User: The target is a glutaredoxin-related protein from Bacillaceae.

Target sequence: MKIVLYSKENCCLCDEAKDILRELQVEWEEVDIYKDERLLERYHLMIPVIEMNGDIVAYGRIHKDVIRKRLQQIRSS

Starting antibody Fv, numbered sequentially along each chain: VH: EVTLKESGPALVKPTQTLTLTCTFSGFSLATSGVAVGWIRQPPGKALEWLANILVEDIKNYNPSLKNRLTISKDTSKNQVVLTMTNMDPVDTATYYCARYRPKGLTVWGQGTMVTVSS VL: DIQMTQSPSSLSASVGDRVTITCLASEDIDDELAWYQQKPGKAPKLLIYAASNLQSGVPSRFSGSGSGTDYTLTISSLQPEDFATYYCQQLLIPLVTFGGGTKVEIK

Folding the sequences together gives this model.
Amino acid sequence: MKIVLYSKENCCLCDEAKDILRELQVEWEEVDIYKDERLLERYHLMIPVIEMNGDIVAYGRIHKDVIRKRLQQIRSS
Amino acid sequence: EVTLKESGPALVKPTQTLTLTCTFSGFSLATSGVAVGWIRQPPGKALEWLANILVEDIKNYNPSLKNRLTISKDTSKNQVVLTMTNMDPVDTATYYCARYRPKGLTVWGQGTMVTVSS
Amino acid sequence: DIQMTQSPSSLSASVGDRVTITCLASEDIDDELAWYQQKPGKAPKLLIYAASNLQSGVPSRFSGSGSGTDYTLTISSLQPEDFATYYCQQLLIPLVTFGGGTKVEIK
């Protein structure tokens, strides 16, 4: 399973999202959208964005229950 | 040069449904992702955000109006459409569409005045 | 959602005055704030992005500052063409919100 967090520096919502991922004990790759103009154009109003296996599963103000349920779905398929 | 133009009726009767169309020129919705918002301004009053549709087709609505609003993209017509139900005289305003860029709302339409009266 | 409180709601000033407008967010918005200028009968025009960056073509007498919840637009020496209404907007979350506006009028 590949988990990607699209984020930026000095981002309070991104910090909240990372706290949720830590609590769920998953590993993730963090990608700063400000280092890639294409990512910035696509995600600038949506960050943080959590992607699992190439699919967006949550964005903005992220809720732990949503992430937990999606992890369970992916692991059971 | 990217431009946006609002179109729709200038006069609407109370209880009717308003449909507004934002048409893009100099840019293709079919080949590029774009985020678009609708904003209104009653005469002499502040800007009020209504709805947006993001690059990933995620839709967001002003919570106080959310039961009355629907936003969609029609990429084949190069348009974004806003529908607002149950119009009332207090909804009389100039309606704008605008494109979101990383910097903010950099491109605005000219606005279209919608009057709601009997 | 995030509430944006803009003050003052209006002010009167003379050409050459230094004008300061404030915008308070109900929570930390990570400098995701824009300032717009609107003249009567016209659509708003972007002035400042990401709290402090001047949009291309905007005169250097305009500047933005602040962080966290507190943001300020300053016009260092007011010009005749600067009499307008100014709005802040947060762009941290997709439910974007505008401040209530500040009308700058001729004294």

Model: All structures and effects described here come from computational prediction rather than measurement, so real binding may differ.

User: What does VL D30I do?

Model: It ranks about the same. In CDR-L1, aspartate hydrogen-bonds to the backbone of target C12. Isoleucine instead makes a backbone hydrogen bond to target K8 and rests against K8, N10 and C11. The exchange appears even, and the start remains the current lead.

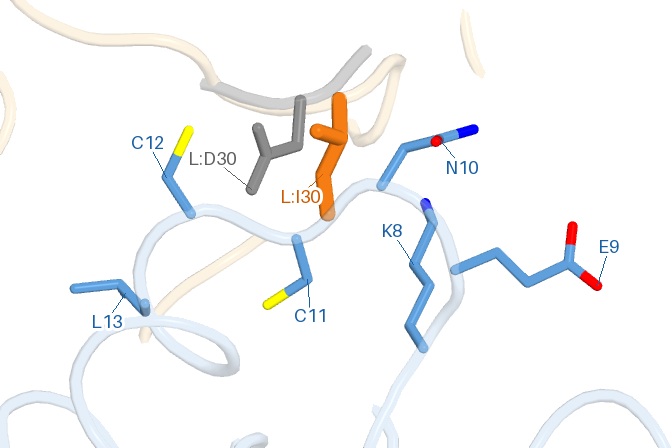
VL D30I near target K8 through L13, with the old side chain gray, the new one orange and target residues blue. Dashes in these pictures mark polar contacts in a single prediction; the text follows the consensus of the predictions, so the two can differ.

User: And VH R101N?

Model: The modelled interaction gets weaker. This CDR-H3 arginine forms a salt bridge with target E41, which neutral asparagine cannot. That may explain the drop, although the variant cannot be placed reliably.

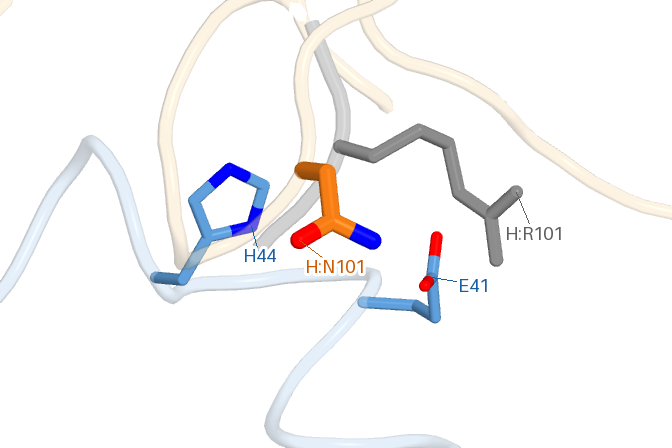
VH R101N with target E41 and H44.

User: What about VH V55P/I58L?

Model: This is expected to be a much stronger binder and becomes the current lead. In CDR-H2, proline keeps valine's contact with target R42 and adds M46, while leucine leaves M46 but stays against Y59. VH L54 shifts from target L45 to Y59, and VH R99 gains a salt bridge with target E41. Proline may favorably constrain the loop, but neither edit is tested alone.

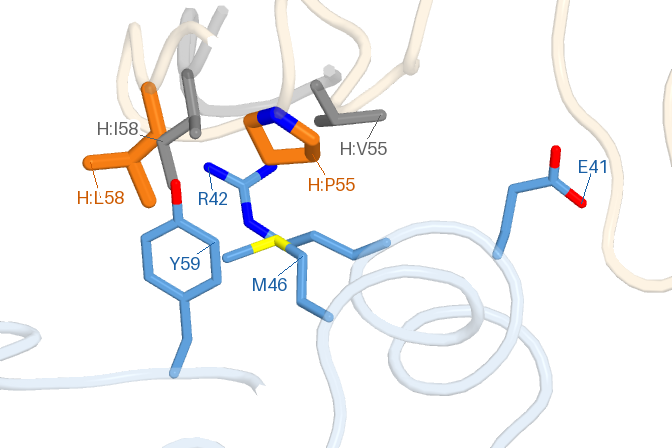
VH V55P/I58L with target E41, R42, M46 and Y59.

User: How does VH P55V/E56L fare?

Model: It ranks far lower. Valine loses target M46, and leucine trades glutamate's salt bridge with target R42 for packing against R42, Y43 and M46. The contacts just gained by VH L54 and R99 also disappear, so VH L58 does not preserve that arrangement here.

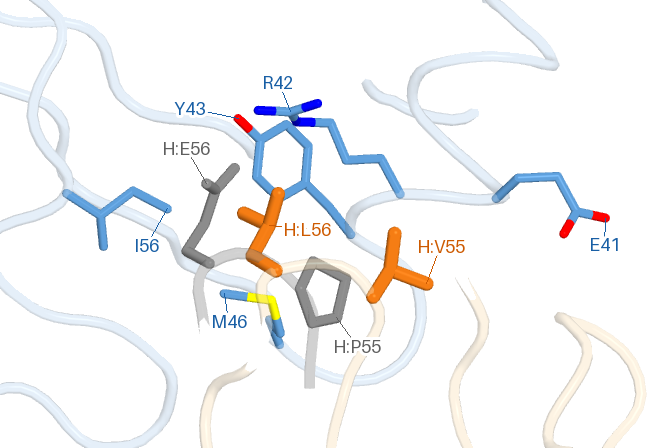
VH P55V/E56L with target R42, Y43, M46 and I56.

User: What happens with VH K59I/R99N/Y100H?

Model: The modelled interaction gets much weaker. Asparagine loses the salt bridge to target E41, while histidine still lies against target L45 and VH position 59 remains peripheral. VH L54 also leaves target Y59, and VH P55 leaves target M46. Any of these losses could contribute.

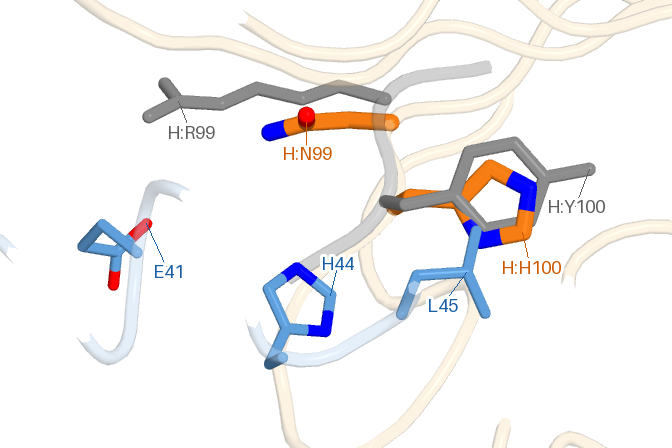
VH R99N/Y100H with target E41, H44 and L45.

User: And VH E56G?

Model: The ranking is essentially unchanged, and the current lead stays. Glycine gives up the salt bridge with target R42 and the contact with I56, so both appear dispensable. Losing that bridge therefore probably does not explain the fourth round by itself.

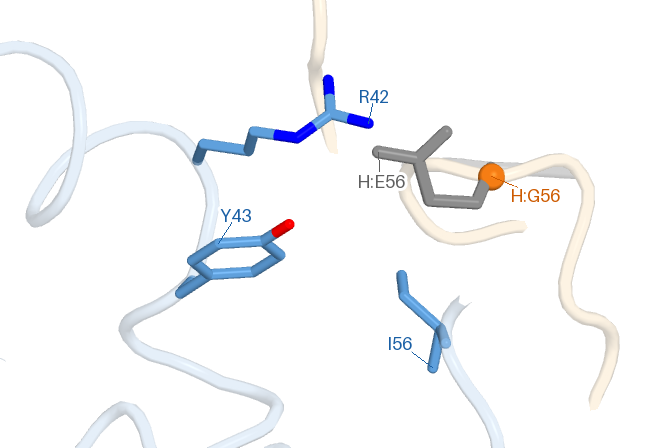
VH E56G with target R42, Y43 and I56.

User: What about VH G33E/L58Q/N60G?

Model: A much weaker binder is expected. No dependable arrangement emerges, leaving the cause uncertain. The CDR-H1 glutamate could repel nearby target E41, and polar glutamine may suit target Y59 less well than leucine does.

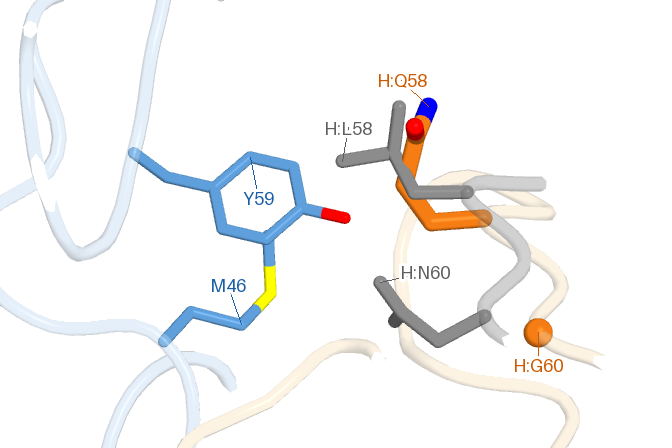
VH L58Q/N60G with target M46 and Y59.

User: What does VH N60E do?

Model: It ranks far higher and joins the current lead. Asparagine only grazes target Y59, whereas glutamate packs against it and forms a hydrogen bond. The longer side chain plausibly brings an acceptor within reach of the tyrosine hydroxyl.

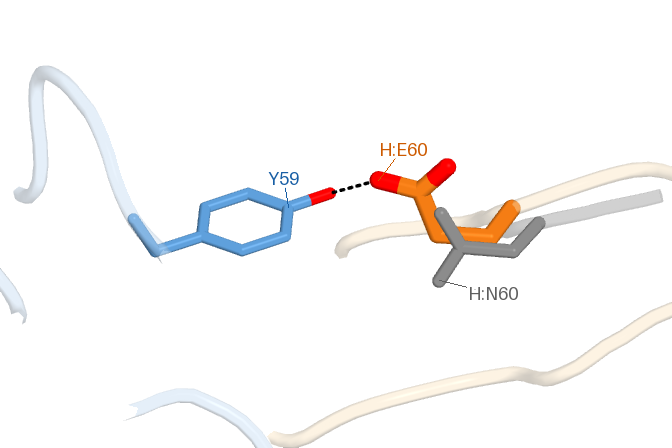
VH N60E with target Y59.

User: How about VH P102G?

Model: The modelled interaction becomes far weaker. Proline nestles against target L40, E41 and H44, while glycine merely brushes H44. VH R101 also stops packing against target E41. Removing the ring probably costs both contact surface and CDR-H3 rigidity.

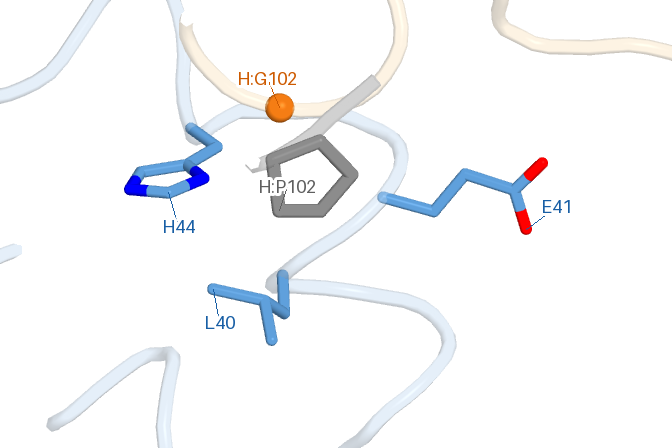
VH P102G with target L40, E41 and H44.

User: And VH E60V with VL D30S?

Model: The pair ranks lower. Valine cannot hydrogen-bond to target Y59, and serine loses the bond to the backbone of target C12. Since VL D30I is tolerated, the VH edit is the likelier cause, though this round does not separate them.

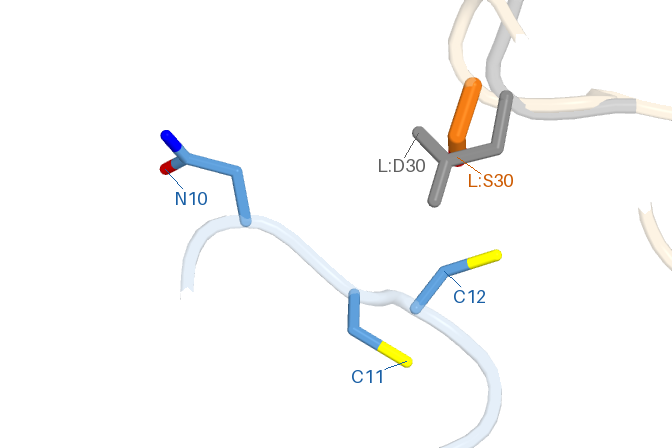
VL D30S with target N10, C11 and C12.

User: What happens with VL I93K?

Model: It is expected to be a much weaker binder. This CDR-L3 isoleucine only skims target L13, L45 and R61, but lysine brings a positive charge close to R61. VL L91 also loses target L45. Repulsion may be unsettling the neighboring packing.

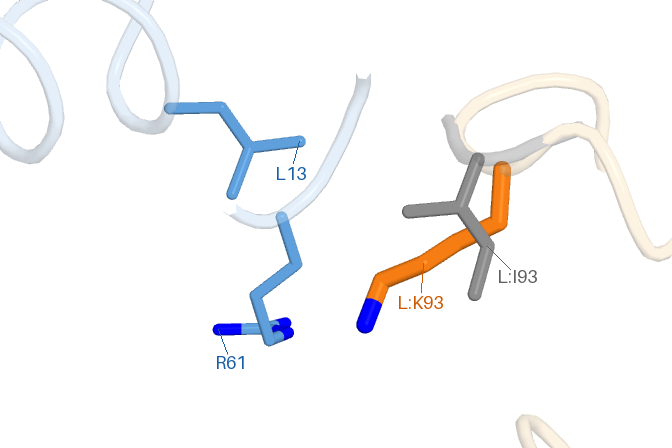
VL I93K with target L13 and R61.

User: How does VH R101Y with VL L91E fare?

Model: The modelled interaction gets weaker. Tyrosine loses arginine's salt bridge with target E41 and its backbone hydrogen bond to H44. Glutamate loses leucine's hydrophobic contact with target L45. Either edit could account for the decline.

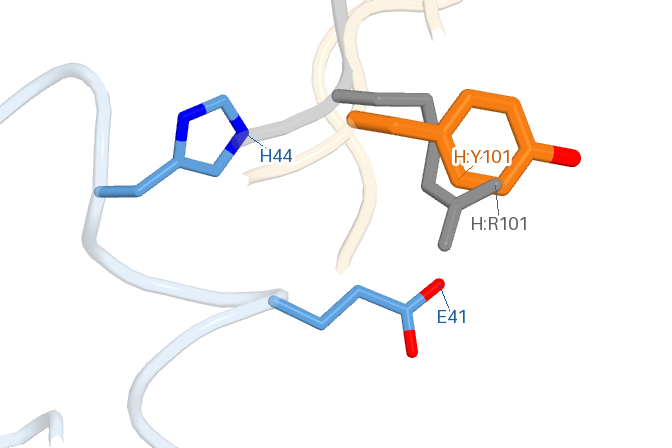
VH R101Y with target E41 and H44.

User: What about VH L54W/E56D?

Model: It ranks far lower. Aspartate keeps the bridge to target R42 and adds a hydrogen bond to Y43, but tryptophan exchanges target Y59 for L45. VH P55 loses target M46, and VH R101 and P102 lose packing against target E41. The bulky ring may be displacing both loops.

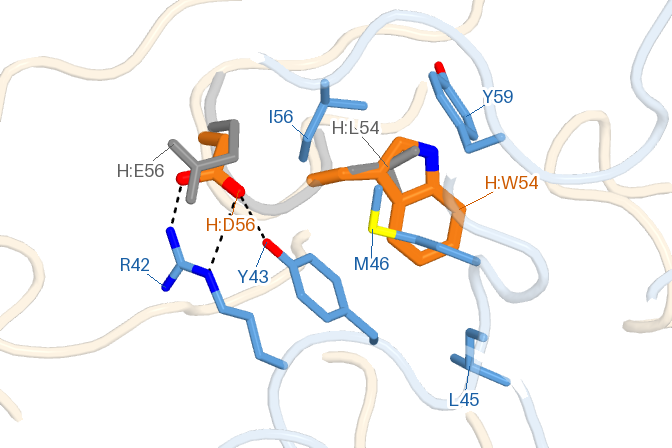
VH L54W/E56D with target R42, Y43, L45, M46 and Y59.

User: And VL L92Y?

Model: Predicted binding holds about level, so the edit is not kept. Both side chains rest against target L13, which seems to accept an aliphatic or aromatic partner. A new contact between VL P94 and target G60 brings no evident benefit.

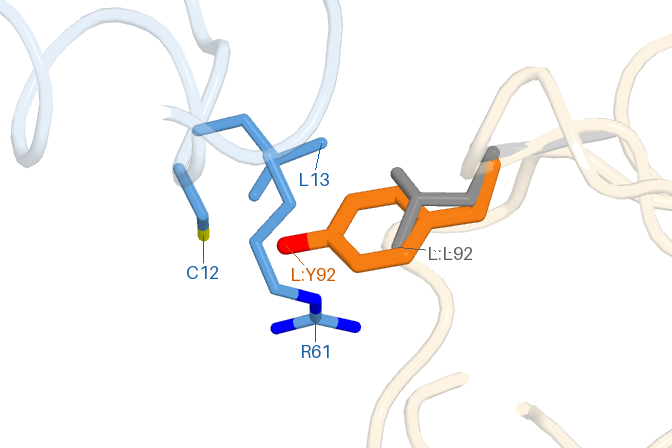
VL L92Y with target C12, L13 and R61.

User: What does VH R99W with VL L91V/P94A do?

Model: The modelled interaction gets stronger, making this the current lead. Tryptophan gives up the salt bridge to target E41. Both smaller VL residues still contact target L45, though alanine loses Y59. VH Y100 gains a backbone hydrogen bond to target H44, perhaps reflecting a better fit, but the contacts do not clearly explain the gain or single out an edit.

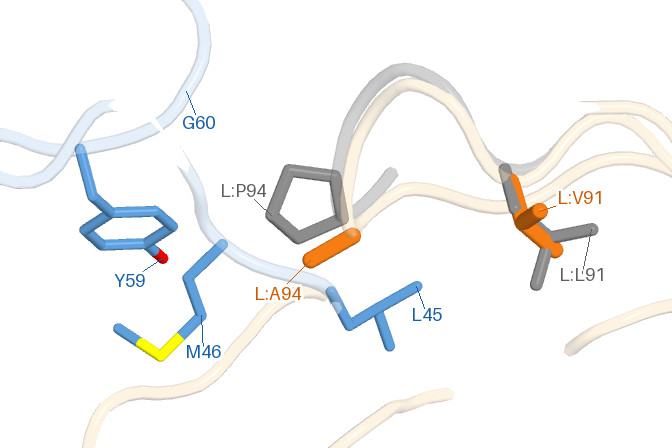
VL L91V/P94A with target L45, M46, Y59 and G60.

User: How about VH E56L/E60Y/Y100N?

Model: A far weaker binder is expected. Leucine loses the bridge to target R42, tyrosine loses the hydrogen bond to target Y59, and asparagine retains the contacts with target H44 and L45. VH L54 and P55 lose target Y59 and M46, respectively. Earlier rounds suggest that removing VH E60 contributes.

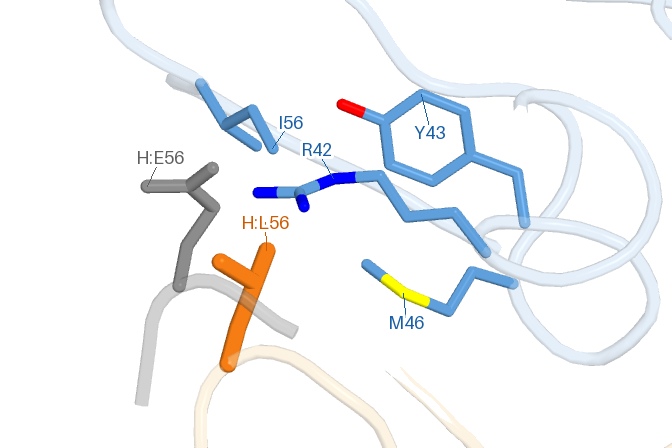
VH E56L with target R42, Y43, M46 and I56.

User: And VH L54I/P55F/E56V?

Model: This ranks much lower. Phenylalanine retains target R42 and M46, but valine finds no stable partner. VH positions 54 and 58 both lose target Y59, and VL V91 loses target L45. New VL contacts with target C12 and the L45 backbone apparently fail to compensate.

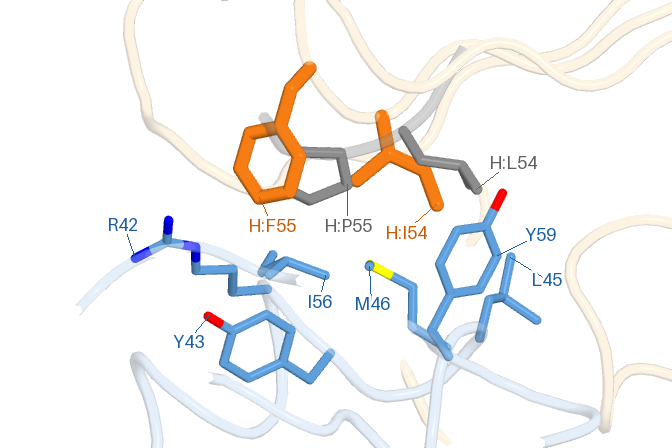
VH L54I/P55F with target R42, M46, I56 and Y59.

User: Which design ranks highest overall?

Model: The one carrying VH V55P/I58L/N60E/R99W and VL L91V/P94A, which is expected to be a much stronger binder than the start.

Its sequence: VH: EVTLKESGPALVKPTQTLTLTCTFSGFSLATSGVAVGWIRQPPGKALEWLANILPEDLKEYNPSLKNRLTISKDTSKNQVVLTMTNMDPVDTATYYCAWYRPKGLTVWGQGTMVTVSS VL: DIQMTQSPSSLSASVGDRVTITCLASEDIDDELAWYQQKPGKAPKLLIYAASNLQSGVPSRFSGSGSGTDYTLTISSLQPEDFATYYCQQVLIALVTFGGGTKVEIK

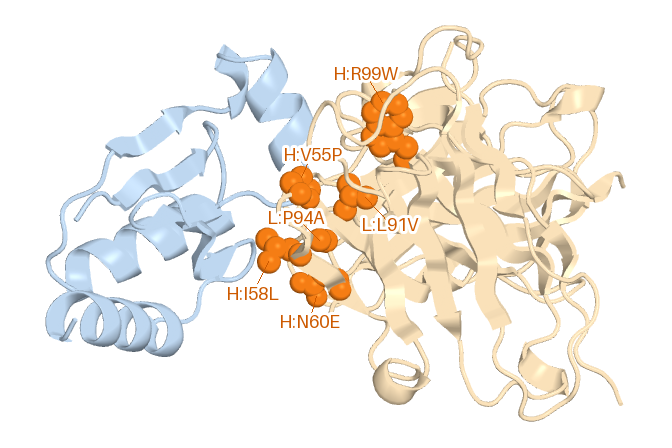
The whole final complex, with the target pale blue, the binder pale orange and side chains that differ from the start as orange spheres.

User: What does this target want from a binder?

Model: The predictions favor a CDR-H2 fitted around target M46 and Y59, with leucines at VH 54 and 58, proline at VH 55 and a hydrogen-bonding glutamate at VH 60. Every variant seen to lose the contact between VH 54 and target Y59 ranks far lower, though each carries several edits.

In CDR-H3, they favor arginine at VH 101 facing target E41 and proline at VH 102 against target L40, E41 and H44. Target L45 is covered by VH Y100 and small nonpolar residues at VL 91 and 94. Acidic VL E27 and E32 pair with target R61 and K8, although no round tests them.

There is room for glycine at VH 56, isoleucine at VL 30 and tyrosine at VL 92. The predictions argue against a positive charge at VL 93 near target R61, glycine at VH 102, removing the charge at VH 101, and CDR-H2 combinations that pull away from target Y59.